A tyrosine sat in the middle of this site on a glutathione transferase from Agaricales, with a mostly hydrophobic helical surface around it and arginines along the rim. The binder was a 94-residue helical miniprotein.

Target: MRVVKGVIDQLNVKLDVYEGILGKQVYLAGSELTLADLYHIPFGTRLYRAGLGDLIDNRPNVAKWFNALLARPSWVAIKDGITSTA

Starting binder: NLKKKKKRKKLRKEIERQANLLQIALLLIGPDSELGKLIQKEIDALDKFIASGLDVKYFKKAFKILKKIAKVDPDYKEVAKQFKKLLDDYEANN

Structure prediction before any mutation:
Amino acid sequence: MRVVKGVIDQLNVKLDVYEGILGKQVYLAGSELTLADLYHIPFGTRLYRAGLGDLIDNRPNVAKWFNALLARPSWVAIKDGITSTA
Amino acid sequence: NLKKKKKRKKLRKEIERQANLLQIALLLIGPDSELGKLIQKEIDALDKFIASGLDVKYFKKAFKILKKIAKVDPDYKEVAKQFKKLLDDYEANN
Repeated sequence: MRVVKGVIDQLNVKLDVYEGILGKQVYLAGSELTLADLYHIPFGTRLYRAGLGDLIDNRPNVAKWFNALLARPSWVAIKDGITSTA
Repeated sequence: NLKKKKKRKKLRKEIERQANLLQIALLLIGPDSELGKLIQKEIDALDKFIASGLDVKYFKKAFKILKKIAKVDPDYKEVAKQFKKLLDDYEANN
């Protein structure tokens, strides 16, 4: 679909920037977890549900960062009521 | 004071990042869906918060919309909780 392709192109550009940033620092805004990182959780879970998880998985620094966000106890507590994405 | 000014500058940047990410999410979700319409309203409220010079009434409006988003998509529930903590801190100091 044409809209999906445009979105994927924009995501590739943004995720390449993230890959560079996350190779230098733990979180997107620096050394501390902020709401900017947390806003990516529902976005990233939607990518996996849409079959677009490779956008994250193919970028080792992004994948490490995102999986660390998902491993947080406050997220794990919410996930108990949500079907796991595959 | 300088501490307060620095804290407000940091908050503005965080809100700008949130709005930018929501713009991308809107493209993925589709603007005509229930969730998409709520996300557009959230973006508008965050933009007004910034444009108003961080007027708390728009921060509160953004939180109310985020709660509605979390009802439609539970993946936003933690974000809503953390946003409320940010709002409460802002109200206590402003």

The binder's first helix lay across that tyrosine, the target's Tyr39, and across Phe43, while its fourth helix ran past the target's Leu38, Pro42 and Trp75. The structures and effects described here are all model predictions, and none has been checked by experiment.

## Mutant 1: L21I

The binder's Leu21 rested against the target's Tyr39 and His40. Swapping it for isoleucine was predicted to stabilize the complex greatly. Ile21 kept both partners and also reached Ala36, probably because branching nearer the backbone fitted this patch more closely. This mutant became the running best.

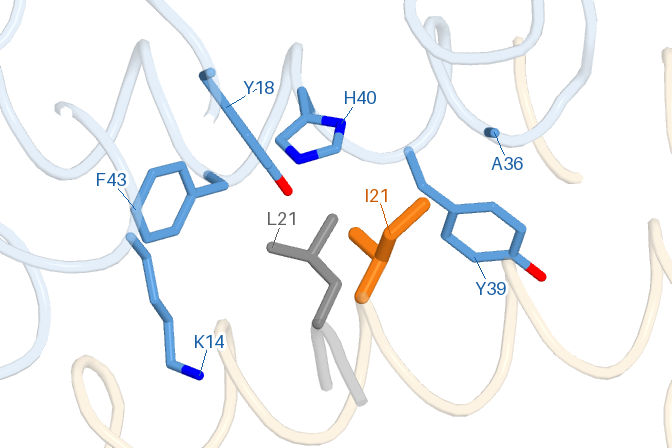
L21I beside the target's Ala36, Tyr39 and His40, with the old side chain gray, the new one orange and target residues blue. In every panel, a dashed line is a polar contact in that particular model; the text goes by what most predictions agree on, which may be fewer bonds.

## Mutant 2: L28Y

Leu28 of the binder touched the target's Phe43, Arg46 and Leu47. Tyrosine here was a predicted loss. It hydrogen-bonded to the Phe43 backbone but gave up Leu47, and the binder's Gln82 slipped off the target's Leu35. The ring may have fitted this greasy spot less well than leucine.

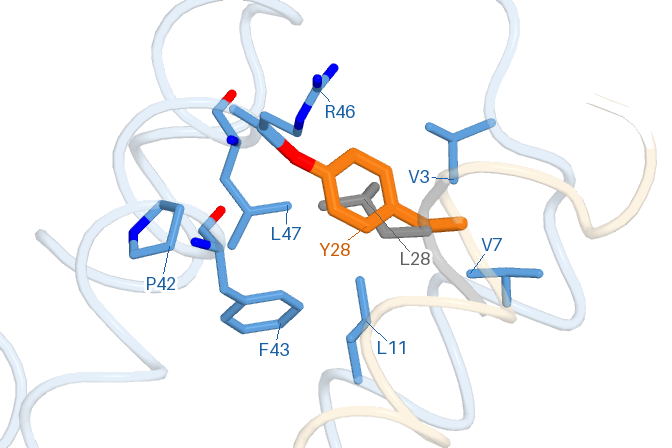
L28Y with the target's Phe43, Arg46 and Leu47.

## Mutant 3: E78I

The binder's Glu78 formed a salt bridge with the target's Arg72, hydrogen-bonded to Ser74 and lay against Trp75. Isoleucine was predicted to be harmful. It still touched Ser74 and Trp75 and added the target's own Ile78, but this apparently could not repay the lost polar bonds.

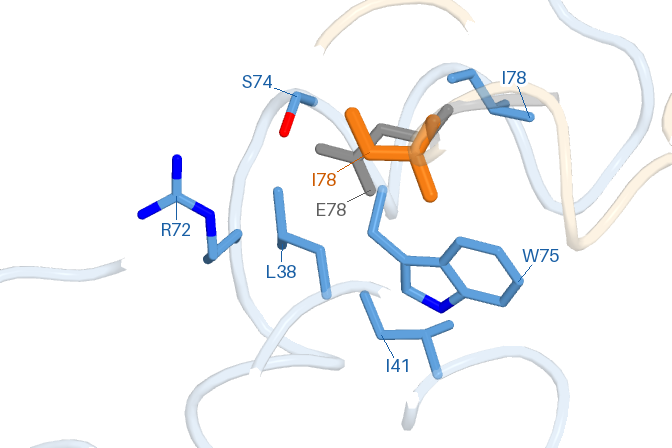
E78I among the target's Arg72, Ser74, Trp75 and Ile78.

## Mutant 4: D73N

Asp73, in a binder loop, paired with the target's Arg46. Its amide counterpart was predicted to be severely deleterious, and the binder could no longer be placed reliably. Since asparagine is nearly the same size, the missing charge was the likely cause.

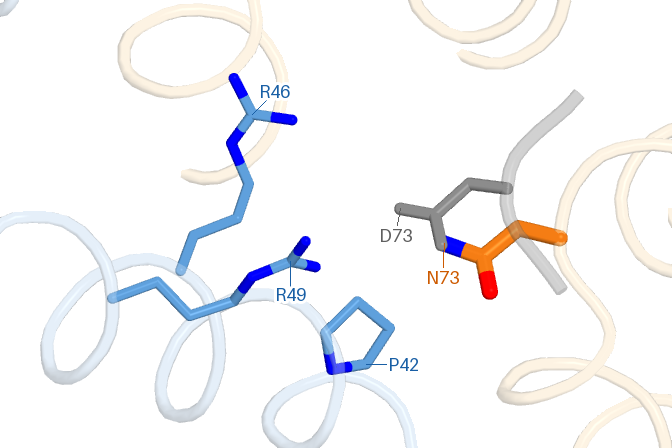
D73N near the target's Pro42, Arg46 and Arg49.

## Mutant 5: L27T+E78A

The binder's Leu27 touched the target's Val7, and Glu78 held Arg72 and Ser74. Together the swaps gave a large predicted loss, leaving no trustworthy pose. Both shortened a contacting side chain, and this mutant alone could not apportion the blame.

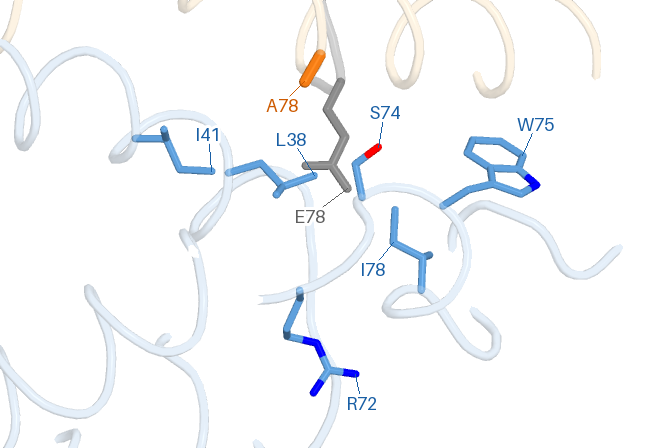
The E78A swap with the target's Arg72, Ser74 and Trp75.

## Mutant 6: I29V

Ile29 of the binder leaned on the target's Arg46. Trimming it to valine was predicted to be neutral. Val29 kept that contact, so the extra carbon probably contributed little. The running best retained isoleucine.

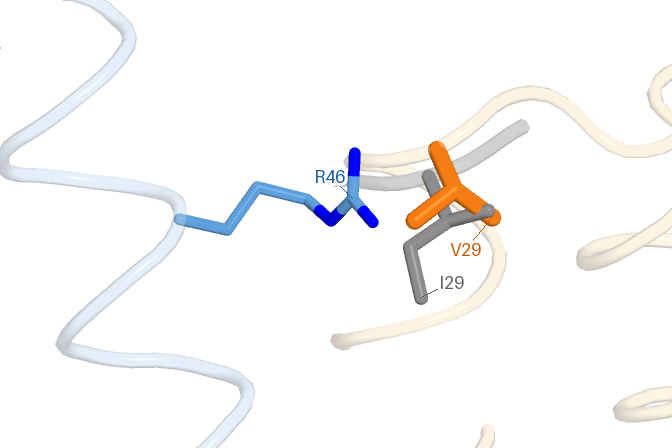
I29V next to the target's Arg46.

## Mutant 7: E78A

Here the binder's Glu78, partner to the target's Arg72, Ser74 and Trp75, became alanine on its own. This was predicted to destabilize the complex sharply, and the docking became uncertain. The swap was therefore enough to account for mutant 5. Alanine lacks both glutamate's polar bonds and isoleucine's bulk, which may explain why it fared worse than either.

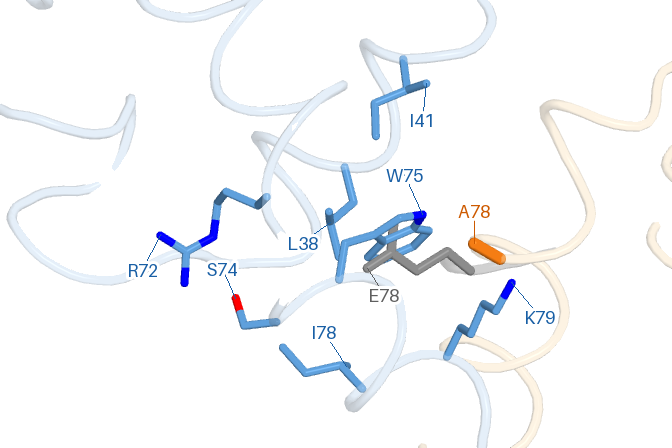
E78A facing the target's Arg72, Ser74, Trp75 and Ile78.

## Mutant 8: E14D+E42Q

The binder's Glu14 only grazed the target's Thr34, and its Glu42, on the second helix, only grazed Tyr39. The pair brought a predicted gain. Asp14 lay loosely near the target's Thr34, Leu35 and Ala36, while Gln42 hydrogen-bonded to Tyr39. The binder's Leu66 also met Tyr39, although Gln18 lost its hydrogen bond there and Gln82 left the target's Leu35. Better enclosure of the tyrosine was a plausible reason, but neither swap was tested alone. Both joined L21I in the running best.

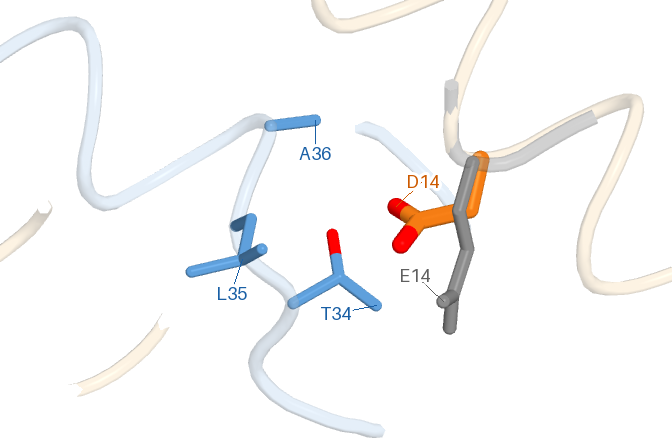
The E14D swap beside the target's Thr34, Leu35 and Ala36.

## Mutant 9: A25Q+Q82E

Ala25 of the binder just brushed the target's Phe43, and Gln82 lay against Leu38. The combination was predicted to be deleterious. Gln25 pressed on Phe43 and hydrogen-bonded to its backbone, and Glu82 touched the target's Leu35 and Leu38. Around Tyr39, the binder's Gln18 regained its hydrogen bond but Leu66 lost contact, hinting that the binder had shifted.

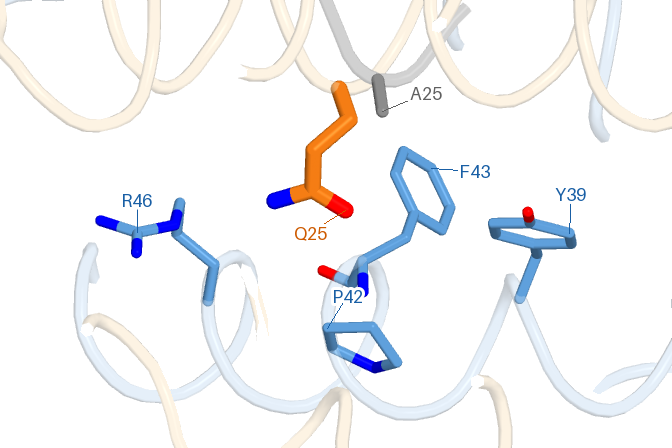
The A25Q swap with the target's Tyr39, Pro42, Phe43 and Arg46.

## Mutant 10: A25Q

The binder's Ala25, at the edge of the target's Phe43, was next changed alone. Glutamine was predicted to destabilize the complex, so mutant 9's setback did not require Q82E. Gln25 again met Phe43, this time bonding to the Tyr39 backbone. The added contacts do not explain the result; perhaps a long polar side chain was costly to bury between the helices.

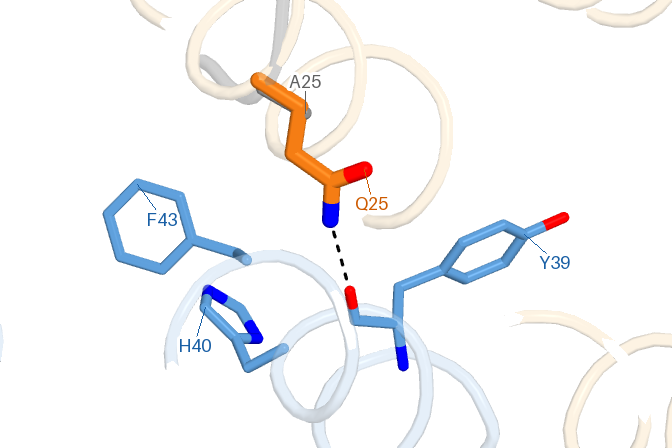
A25Q near the target's Tyr39, His40 and Phe43.

## Mutant 11: L27K

In the running best, Leu27 touched the target's Val7 and Gln10. Lysine was predicted to be harmless, though no improvement, and was not kept. It held Val7 and hydrogen-bonded to Gln10, suggesting an edge position where a long carbon chain could stand in for leucine.

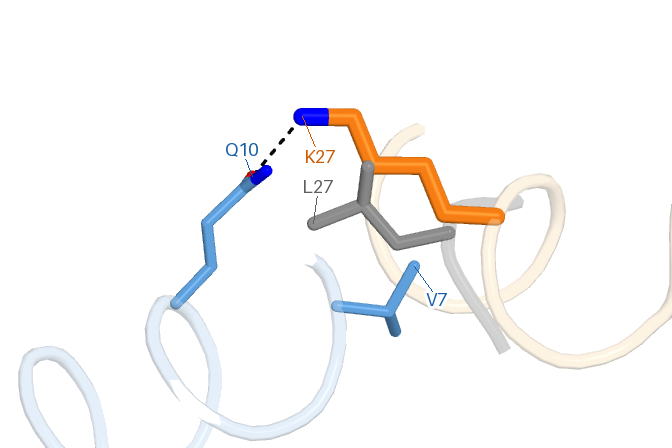
L27K with the target's Val7 and Gln10.

## Mutant 12: A25R+Q82D

The binder's Ala25 sat close to the target's Phe43, and Gln82 against Leu38. Charging both was predicted to be very harmful, and no dependable pose emerged. Arginine may have crowded the gap, or aspartate may have suited its hydrophobic neighbour poorly; the two were not separated.

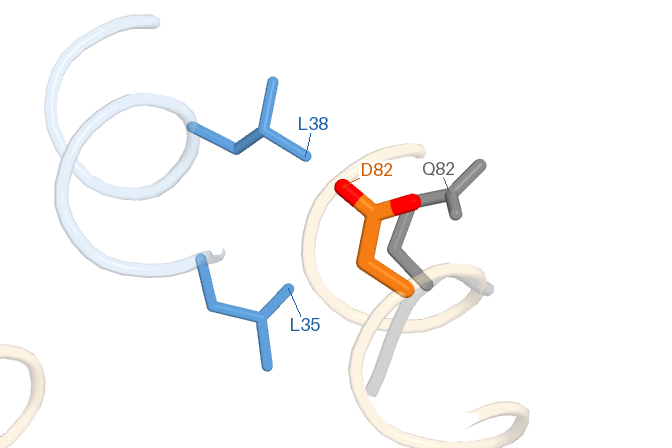
The Q82D swap, laid onto the earlier design's pose, beside the target's Leu35 and Leu38.

## Mutant 13: L28W

The binder's Leu28, set among the target's Phe43, Arg46 and Leu47, became tryptophan. The outcome was a predicted loss. Trp28 kept Phe43 and Leu47 and spread to Val7, Ala50 and Leu52, but left Arg46. Like tyrosine, it dropped one of leucine's partners, so shape seemed to matter more than surface covered.

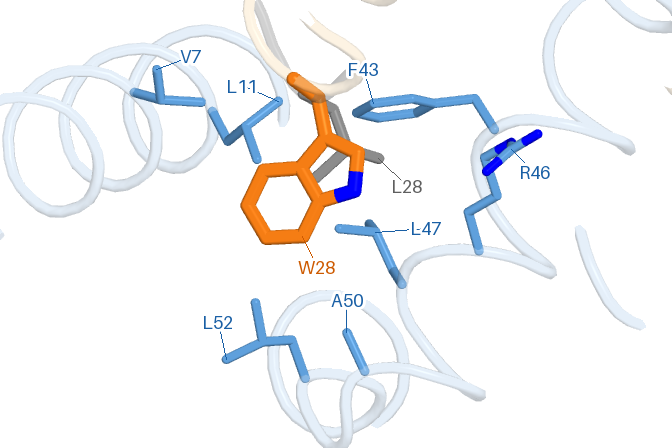
L28W among the target's Val7, Phe43, Arg46, Leu47, Ala50 and Leu52.

## Mutant 14: Q18N+L28K

The binder's Gln18 lay on the target's Leu35 and Tyr39, and Leu28 on Phe43, Arg46 and Leu47. These swaps were predicted to destabilize the complex markedly. Asn18 kept its partners and bonded to the Ala36 backbone, whereas Lys28 held only Phe43. A positive charge in a greasy spot beside Arg46 was the likelier culprit, though it was not isolated.

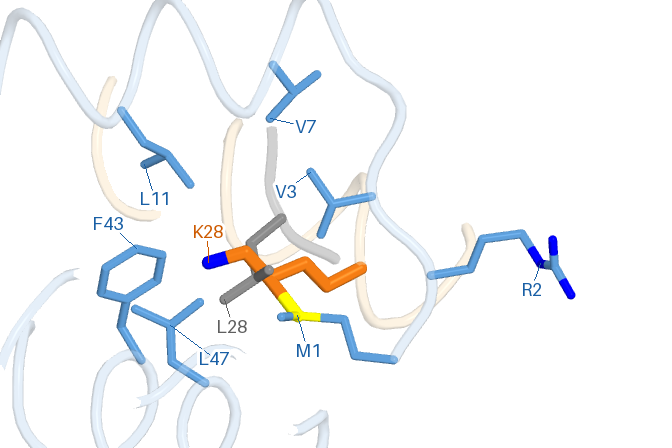
The L28K swap with the target's Val7, Leu11, Phe43 and Leu47.

## Mutant 15: L22E+I29F

Leu22 of the binder covered the target's Tyr39, and Ile29 touched Arg46. Changing both was predicted to be harmful. Glu22 made no lasting contact, while Phe29 reached Phe43, Arg46 and Leu47. Along the first helix, the binder's Asn20 gained a hydrogen bond to the target's Lys14, but Arg17 came off Ala29 and Ala36, and Gln18 off Leu35. Either uncovering the tyrosine or tilting the helix with a bulky ring could have been responsible.

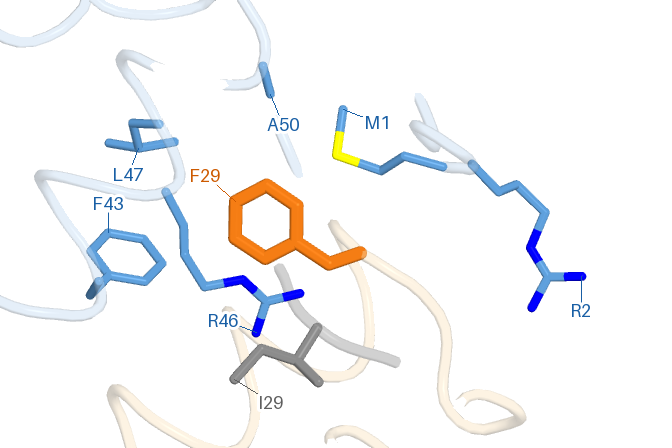
The I29F swap near the target's Phe43, Arg46 and Leu47.

## Mutant 16: L35I+F83I

The binder's Leu35 scarcely reached the target's Arg46, while its Phe83 rested on the target's Leu35. Isoleucine at both gave a large predicted loss and an unreliable pose. Removing the ring may have opened a gap, or the branched side chains may have disturbed the binder's own helices; neither swap was tested singly.

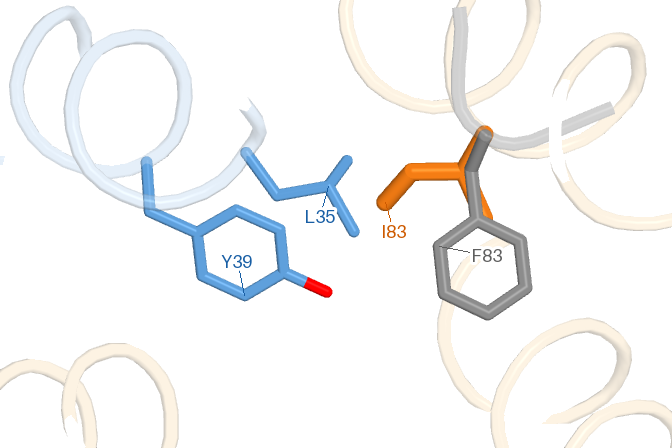
The F83I swap beside the target's Leu35 and Tyr39.

## What this target wants

The best design overall was mutant 8, carrying E14D+L21I+E42Q, a large predicted gain over the start.

Final binder: NLKKKKKRKKLRKDIERQANILQIALLLIGPDSELGKLIQKQIDALDKFIASGLDVKYFKKAFKILKKIAKVDPDYKEVAKQFKKLLDDYEANN

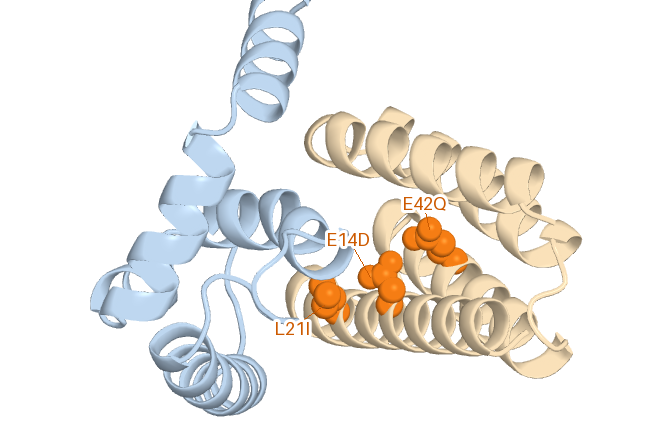
The whole final complex, target pale blue and binder pale orange, with side chains that differ from the start as orange spheres.

The predictions favored a close-fitting hydrophobic centre. The target's Tyr39 was enclosed by the binder's Gln18, Ile21, Leu22, Leu66 and Val79, with a hydrogen bond from Gln42; isoleucine at 21 was the clearest single improvement. Near the target's Phe43, they favored alanine at binder position 25 and leucine at 28. The binder's Phe83 and Leu86 covered the target's Leu35, though neither was probed alone.

At the rim, the predictions favored acids facing arginines: the binder's Asp73 for Arg46 and Glu78 for Arg72. Its Asp75, never varied, paired with the target's Arg49. Binder position 27 tolerated lysine and 29 tolerated valine. The changes to avoid, on these predictions, were neutralizing Asp73 or Glu78, putting long polar side chains at 25, and placing aromatic rings, or probably lysine, at 28, even when they offered new contacts.